Nanobody mutations against the head-tail adaptor protein

The target is the head-tail adaptor protein: MRGIGGNAVADIQVKSITRNEIGEQEVTWISEDTLTGWLDLSGGDSKYTTYNAKVQESTHMFVADYKQLSDMIKAENSRMVVNGQVYDIMLIDDPMGMHEQLEIYLKYTGGQ

The starting nanobody, numbered sequentially rather than by an antibody scheme: EVQLVESGGGVVQPGGSLRLSCAASGFTSSFALMYWYRQAAGIERELIATILNDRYTRMVDSVKGRFTISRDNSENTMYLQMNSLRAEDTGLYYCARRDPGEDLELYWGQGTLVTVSS

Predicted complex (target, then binder):
Amino acid sequence: MRGIGGNAVADIQVKSITRNEIGEQEVTWISEDTLTGWLDLSGGDSKYTTYNAKVQESTHMFVADYKQLSDMIKAENSRMVVNGQVYDIMLIDDPMGMHEQLEIYLKYTGGQ
Amino acid sequence: EVQLVESGGGVVQPGGSLRLSCAASGFTSSFALMYWYRQAAGIERELIATILNDRYTRMVDSVKGRFTISRDNSENTMYLQMNSLRAEDTGLYYCARRDPGEDLELYWGQGTLVTVSS
């Protein structure tokens, strides 16, 4: 299936936590996959009062053709870079498990 | 409470056209992501169209070029224009959007029946 407006390429990065020689934690972000899709403001229904806080906190949506993502990629350990801007991944969803498209809720935080 | 009400279904000859409407009620100026699904007898529902805001649209291959999704956020209404209808387009047509609950389930209307008589 081909959508209208695959106008952005997103880099999905997974958090990697290691310890250096003196025991301090080091956080690095490792690119694990890319998606081509459409980034837009998430918009919101103001009647929704935090039933899903991650969705309510989202500022943007990224919609892409379905792609099997690595098991390492989870919302809680991953971020997305689109057009040089870093977004926290709030939720990755495949509606009804139909494998037609991915719907990714994002929060722009201005950086890392 | 969000409600989705589909309308515009009916009986039409092959090659004909219908325009479906999905009226959303119970709240805000827009739904970011909305969908049309259809279900023929004995088959699982299938996604046929997606719209994000009023700009990004996506149609599955089987209806691309024949169906057009659109929406009017000022009226909180989504449309599916169906042209060049075929017998295999017969089915119950649902609009849907995300439920904002913790499990993010799809929220469904009751459906509107489209019958393309052969």
């Amino acid at each position: 299936m081909r959508g209208i407006g695959g106008n952005a390429v997103a880099d999905i990065q997974v958090k990697s936590i290691t310890r250096n020689e003196i025991g301090e934690q080091e956080v690095t972000w490792i690119s694990e996959d890319t998606l081509t899709g459409w980034l837009d403001l998430s918009g919101g229904d103001s009647k929704y009062t935090t039933y899903n806080a991650k969705v309510q906190e989202s500022t943007h949506m990224f919609v892409a053709d379905y792609k099997q993502l690595s098991d390492m990629i989870k919302a809680e350990n991953s971020r997305m870079v689109v057009n040089g801007q870093v977004y926290d991944i709030m939720l990755i969803d495949d509606p009804m498990g139909m494998h037609e498209q991915l719907e990714i809720y994002l929060k722009y935080t201005g950086g890392q | 409470e969000v409600q989705l009400v589909e309308s515009g279904g009916g009986v039409v000859q092959p090659g004909g056209s219908l325009r479906l409407s999905c009226a959303a009620s119970g709240f805000t100026s827009s739904f970011a992501l909305m969908y049309w699904y259809r279900q023929a007898a004995g088959i699982e529902r299938e996604l046929i169209a997606t719209i994000l805001n009023d700009r990004y649209t996506r149609m599955v291959d089987s209806v691309k070029g024949r169906f057009t999704i659109s929406r009017d956020n000022s009226e909180n209404t989504m449309y599916l224009q169906m042209n060049s209808l075929r017998a295999e387009d017969t089915g119950l047509y649902y609009c849907a959007r995300r439920d904002p609950g913790e499990d993010l389930e799809l929220y469904w209307g009751q459906g509107t029946l489209v019958t393309v008589s052969s």

All structures and binding outcomes here are computational estimates, and none has been measured.

The first mutant puts tyrosine in place of Ala32 and threonine in place of Asn53 in the starting nanobody, our initial template. Ala32 in CDR1 rests against target Ser42, while Asn53 in CDR2 hydrogen-bonds to target Asp40 and the Leu41 backbone. The result is a loss of predicted affinity. No reliable pose emerges, so crowding at 32 and lost hydrogen bonds at 53 are only possibilities.

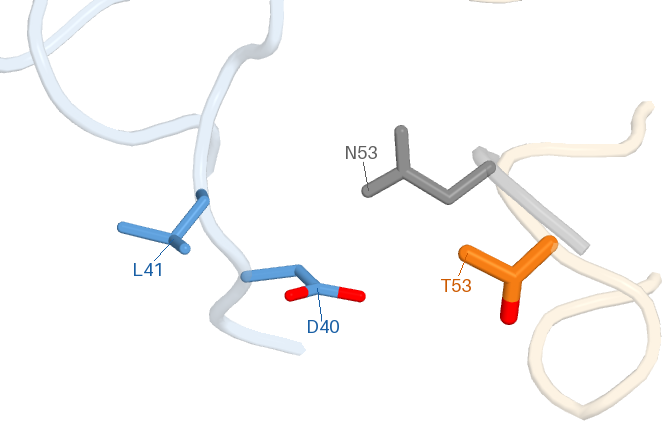
Threonine in place of Asn53, overlaid on the template's pose near target Asp40 and Leu41, with the old side chain gray, the new orange and the target blue. Dashes in these pictures mark polar contacts in a single prediction; the text goes by what most predictions agree on, which may be fewer bonds.

Next come phenylalanine in place of Thr57, which has no stable target contact, and valine in place of Arg97, a CDR3 residue salt-bridged to target Asp45. The modelled interface is plausibly less stable. The mutant cannot be placed with confidence, though losing the charge pair may contribute.

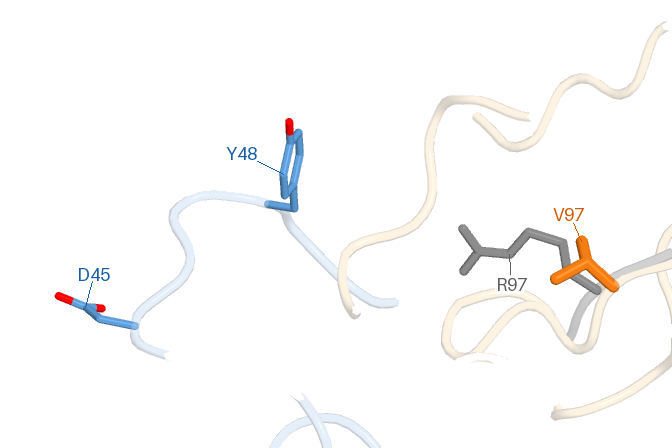
Valine in place of Arg97, with target Asp45 and Tyr48.

In CDR1, take threonine in place of Ser30, which grazes target Gly44 and Asp45, and lysine in place of Ala32, beside target Ser42. Predicted binding is essentially unaffected, and the template stays. Thr30 brushes target Lys47 and Tyr48, and Lys32 still meets Ser42, apparently finding no partner for its charge.

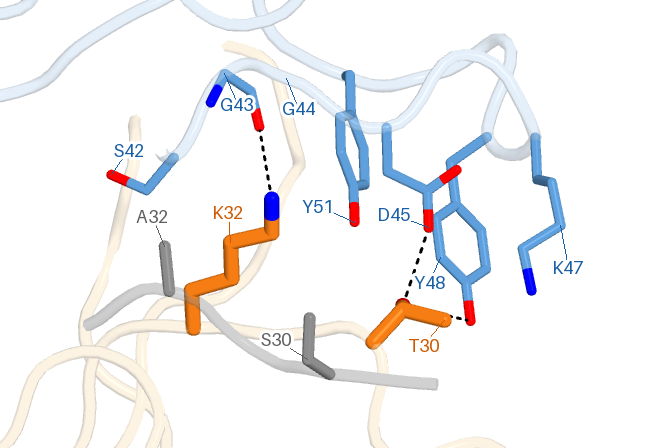
Threonine in place of Ser30 and lysine in place of Ala32, with target Ser42, Asp45, Lys47 and Tyr48.

Another mutant has glycine in place of Arg55, which salt-bridges target Asp40 from CDR2, and aspartate in place of Glu102, which skims target Tyr51 and Asn52 from CDR3. Together they are expected to weaken binding. There is no trustworthy pose to inspect, but glycine cannot supply the salt bridge and may also loosen the loop.

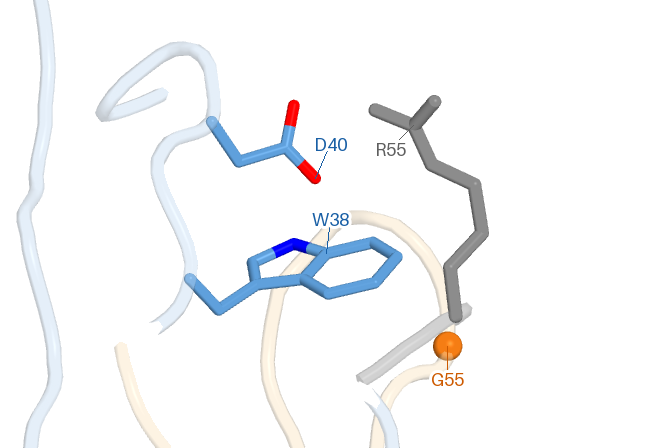
Glycine in place of Arg55, overlaid on the template's pose near target Trp38 and Asp40.

Now consider phenylalanine in place of Tyr56 and isoleucine in place of Arg58, both in CDR2. Tyr56 lies against target Ile4, Trp38 and Val63. Arg58 salt-bridges target Asp65, hydrogen-bonds to the Glu100 backbone and touches Gln101. The prediction is a probable improvement, and this becomes the template. The nanobody shifts, with Ile58 taking over the Ile4, Trp38 and Val63 patch and Phe56 meeting target Trp38, Asp40 and Val63. A branched hydrocarbon plausibly suits that greasy surface, though neither mutation can take the credit alone.

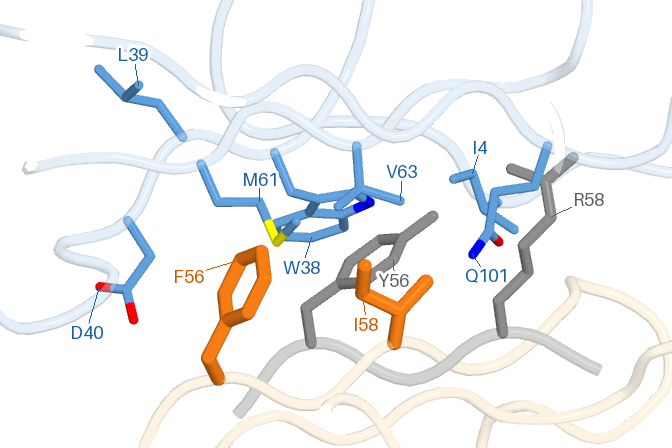
Isoleucine in place of Arg58 and phenylalanine in place of Tyr56, with target Ile4, Trp38, Asp40 and Val63.

On that template go leucine in place of Phe56, which contacts target Trp38, Asp40 and Val63, and methionine in place of Leu104, a CDR3 residue touching target Val55. Predicted affinity rises, and both are carried forward. Leu56 keeps Trp38 and Asp40, binder Arg55 pairs with Asp40, and Met104 reaches target Asn52, Val55, Leu91 and Tyr105. Methionine's flexibility may help it follow this largely nonpolar surface.

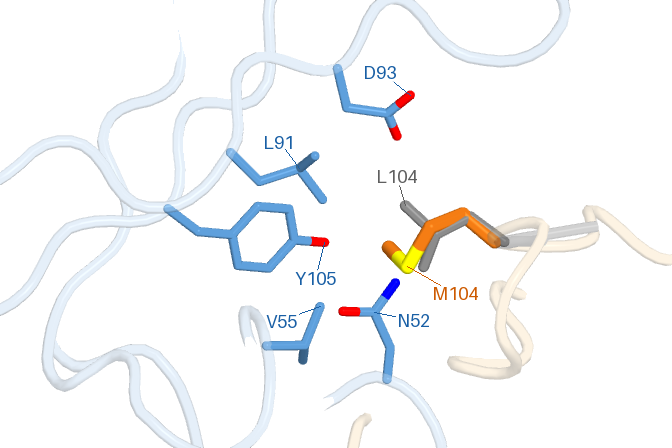
Methionine in place of Leu104, with target Asn52, Val55, Leu91 and Tyr105.

A single mutation puts phenylalanine back in place of Leu56, next to target Trp38 and Asp40. The computed interface is plausibly less stable, so leucine stays. The ring adds contact with target Val63, but binder Arg55 loses its bridge to Asp40. Perhaps the smaller leucine leaves room for that charge pair.

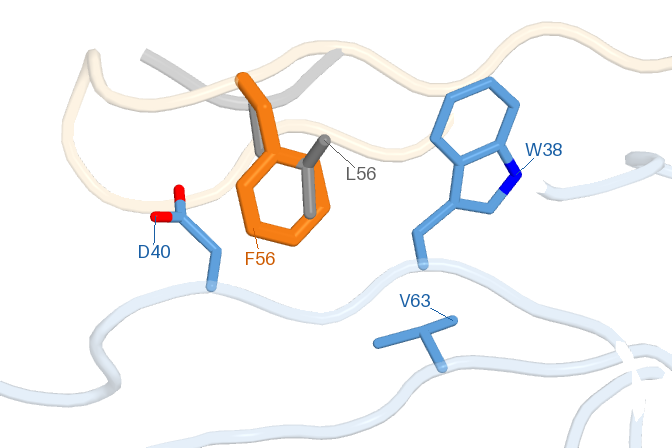
Phenylalanine in place of Leu56, with target Trp38, Asp40 and Val63.

The next mutant has leucine in place of Pro100, a CDR3 residue that leans on target Val55 and shares a backbone hydrogen bond with target Asn52. Modelled binding is about the same, and proline is retained. Leucine preserves both interactions and adds target Tyr51, a gain possibly offset by losing proline's rigidity.

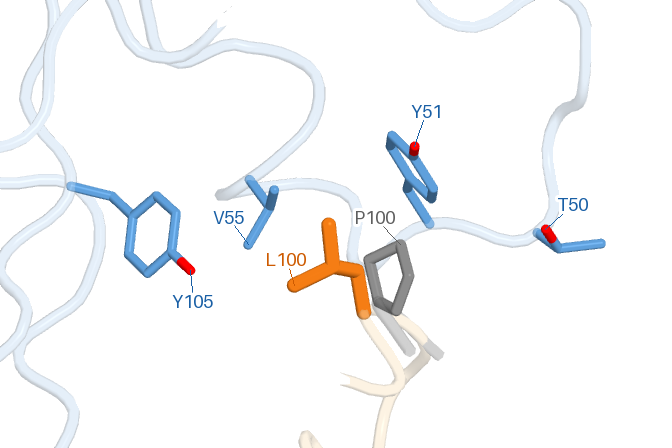
Leucine in place of Pro100, with target Tyr51 and Val55.

Serine in place of Thr50 alters a CDR2 residue hydrogen-bonded to target Gln101. This is predicted to weaken binding. The hydrogen bond survives, so the contacts do not explain the result. Threonine's methyl group might help hold the hydroxyl in position.

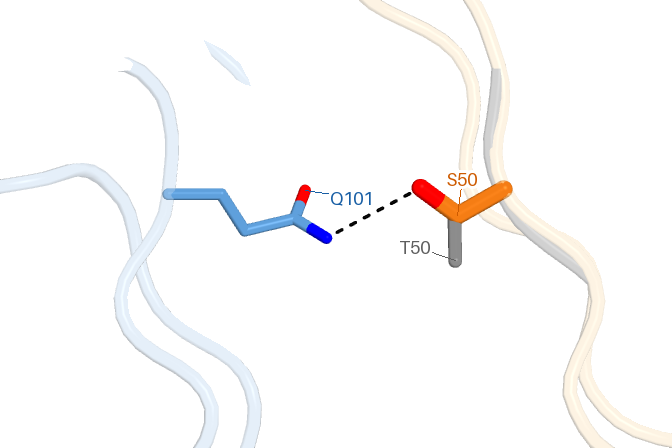
Serine in place of binder Thr50, with target Gln101.

Then come histidine in place of Phe31, which sits on target Val55 and Tyr105 from CDR1, and threonine in place of Met104, which shares those partners and also meets Asn52 and Leu91. The computed verdict is a probable impairment. The pose moves, His31 turns to target Tyr48, and Thr104 only grazes target Met96. Two smaller, more polar side chains presumably cover the hydrophobic patch less well.

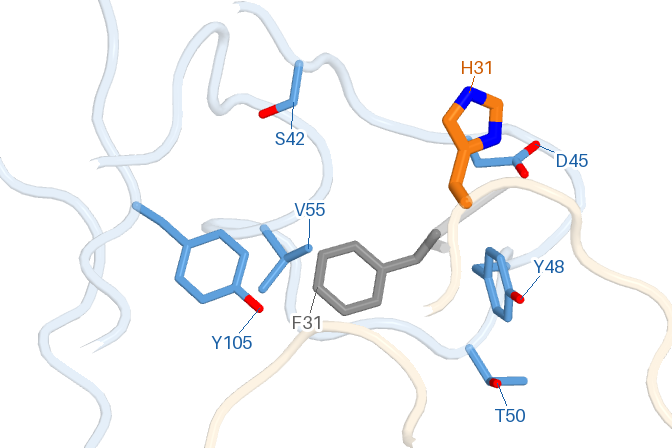
Histidine in place of Phe31, with target Tyr48, Val55 and Tyr105.

Aspartate in place of Leu106 changes a CDR3 residue lying against target Met96. It gives a gain in predicted affinity and joins the template. Asp106 still touches Met96, binder Tyr35 and Tyr37 now reach it too, and Tyr35 adds target Pro95, although binder Met104 leaves target Asn52 and Val55. A carboxylate is no obvious partner for methionine, so the benefit may come indirectly from the tyrosines settling closer.

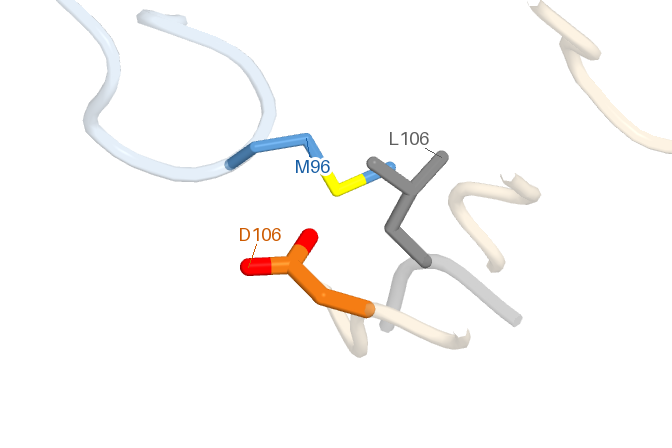
Aspartate in place of Leu106, with target Met96.

The following mutant combines phenylalanine in place of Tyr35 with aspartate in place of Asn53. Tyr35 in CDR1 contacts target Pro95 and Met96 and hydrogen-bonds to Glu103, while Asn53 hydrogen-bonds to target Asp40. The modelled interface looks far less stable. Both hydrogen bonds vanish, as does binder Arg55's salt bridge. Each mutation removes a donor facing a target acid, and Asp53 probably repels Asp40 too, but their shares cannot be separated.

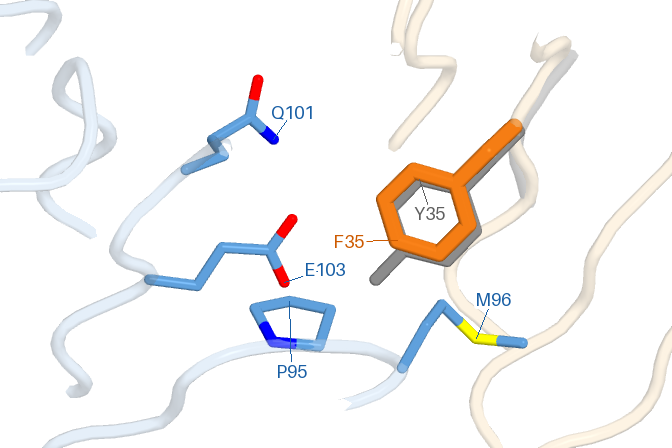
Phenylalanine in place of Tyr35, with target Pro95, Met96 and Glu103.

In CDR3, phenylalanine goes in place of Arg98, which salt-bridges target Asp93 and rests on Pro95. Predicted binding is far worse. The ring finds target Pro95, Met96 and Met98, but the pose shifts and binder Tyr35 and Tyr37 come off Met96. The new nonpolar contact apparently cannot repay the lost charge pair and disturbed packing.

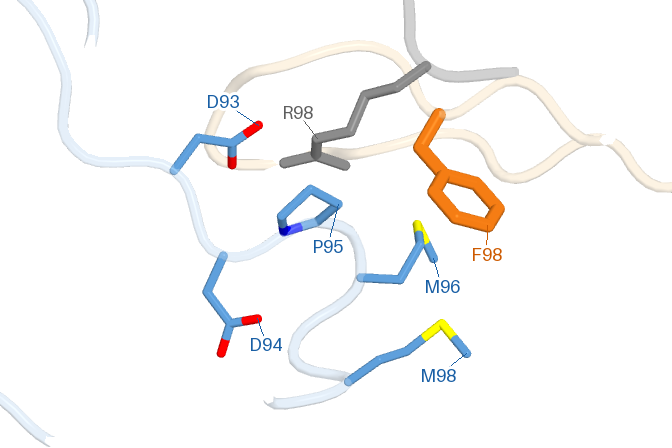
Phenylalanine in place of Arg98, with target Asp93, Pro95, Met96 and Met98.

Another pairing is histidine in place of Tyr35, the partner of target Pro95, Met96 and Glu103, and glutamate in place of Arg97, which by now only brushes Met96. The expected effect is to weaken binding. His35 keeps the Glu103 hydrogen bond but loses the packing, and Glu97 makes no lasting contact. This suggests a donor alone is insufficient at 35, although the charge reversal could also matter.

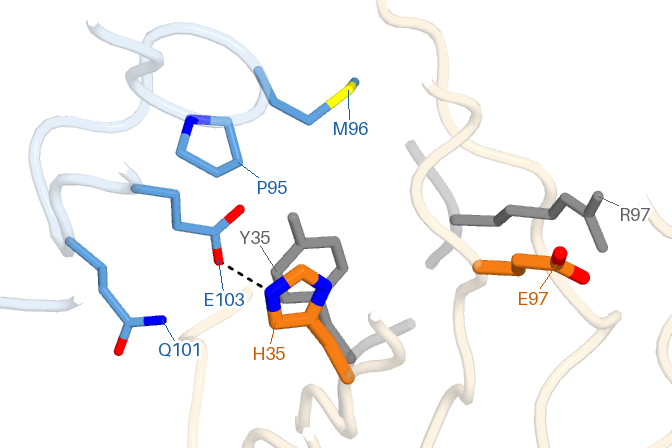
Histidine in place of Tyr35 and glutamate in place of Arg97, with target Pro95, Met96 and Glu103.

Next, lysine in place of Ile58, on target Ile4, Trp38 and Val63, accompanies aspartate in place of Glu102, at the edge of target Tyr51 and Asn52. The prediction is a probable impairment, and a large one. Lys58 keeps Ile4 and Trp38 but loses Val63, and Asp102 only skims Asn52. Charge on a hydrophobic patch is the likelier cause, though Asp102 is never tested alone.

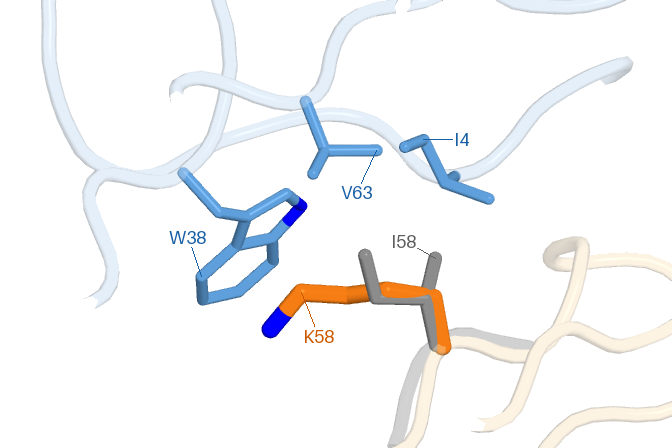
Lysine in place of Ile58, with target Ile4, Trp38 and Val63.

Tyrosine in place of Met104 changes the side chain lying across target Leu91, Asp93 and Tyr105. Predicted affinity falls. Tyr104 keeps Leu91 and Asp93 but misses Tyr105, perhaps because a rigid ring adapts less readily than methionine.

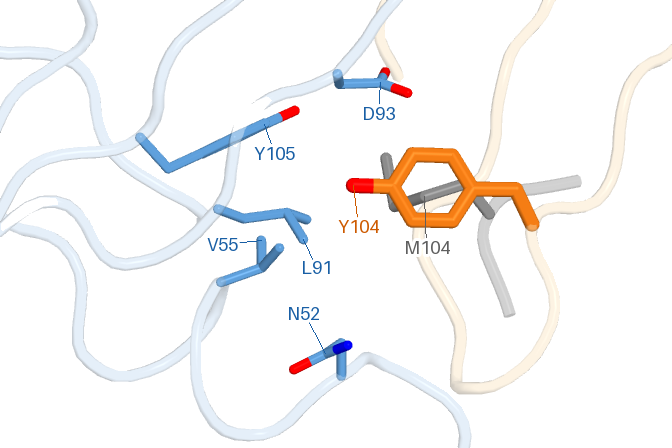
Tyrosine in place of Met104, with target Leu91, Asp93 and Tyr105.

Leucine in place of Arg97 revisits a residue in light contact with target Met96. The computed interface is plausibly as stable as before, so the template stands. Leu97 also just grazes Met96, while binder Met104 regains target Asn52 and Val55. The positive charge at 97 seems dispensable in this pose.

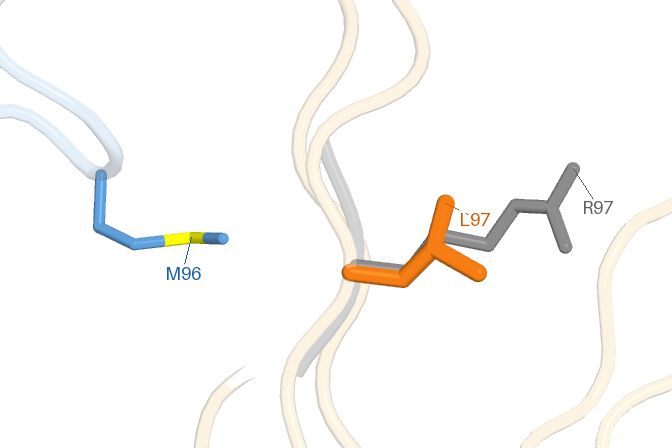
Leucine in place of Arg97, with target Met96.

The best design overall has leucine in place of Tyr56, isoleucine in place of Arg58, methionine in place of Leu104 and aspartate in place of Leu106. Its interface is confidently modelled, and its predicted binding is far better than the start's.

Its sequence: EVQLVESGGGVVQPGGSLRLSCAASGFTSSFALMYWYRQAAGIERELIATILNDRLTIMVDSVKGRFTISRDNSENTMYLQMNSLRAEDTGLYYCARRDPGEDMEDYWGQGTLVTVSS

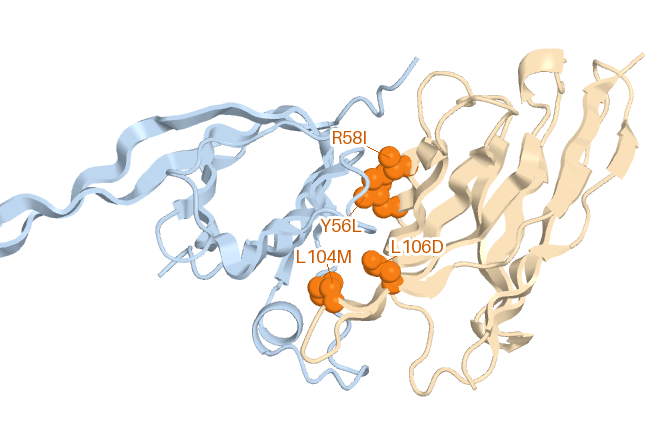
The whole final complex, with the target pale blue, the binder pale orange and side chains that differ from the start as orange spheres.

For this target, the predictions favor aliphatic side chains on two patches: binder Leu56 and Ile58 around target Trp38, with Ile58 also covering Ile4 and Val63, and a flexible Met104 over target Leu91 and Tyr105. They also favor a partner for three target acids, namely binder Asn53 and Arg55 for Asp40, Arg98 for Asp93, and Tyr35 for Glu103. Binder position 50 does better with threonine than serine against target Gln101, and 106 does better with aspartate than leucine beside target Met96.

The single mutations they disfavor include aromatic rings at binder positions 56, 104 and especially 98. Paired mutations argue, less directly, against lysine at 58, an acid at 53 and giving up the tyrosine at 35. Threonine at 30 with lysine at 32, or leucine at 97 or 100, makes little predicted difference.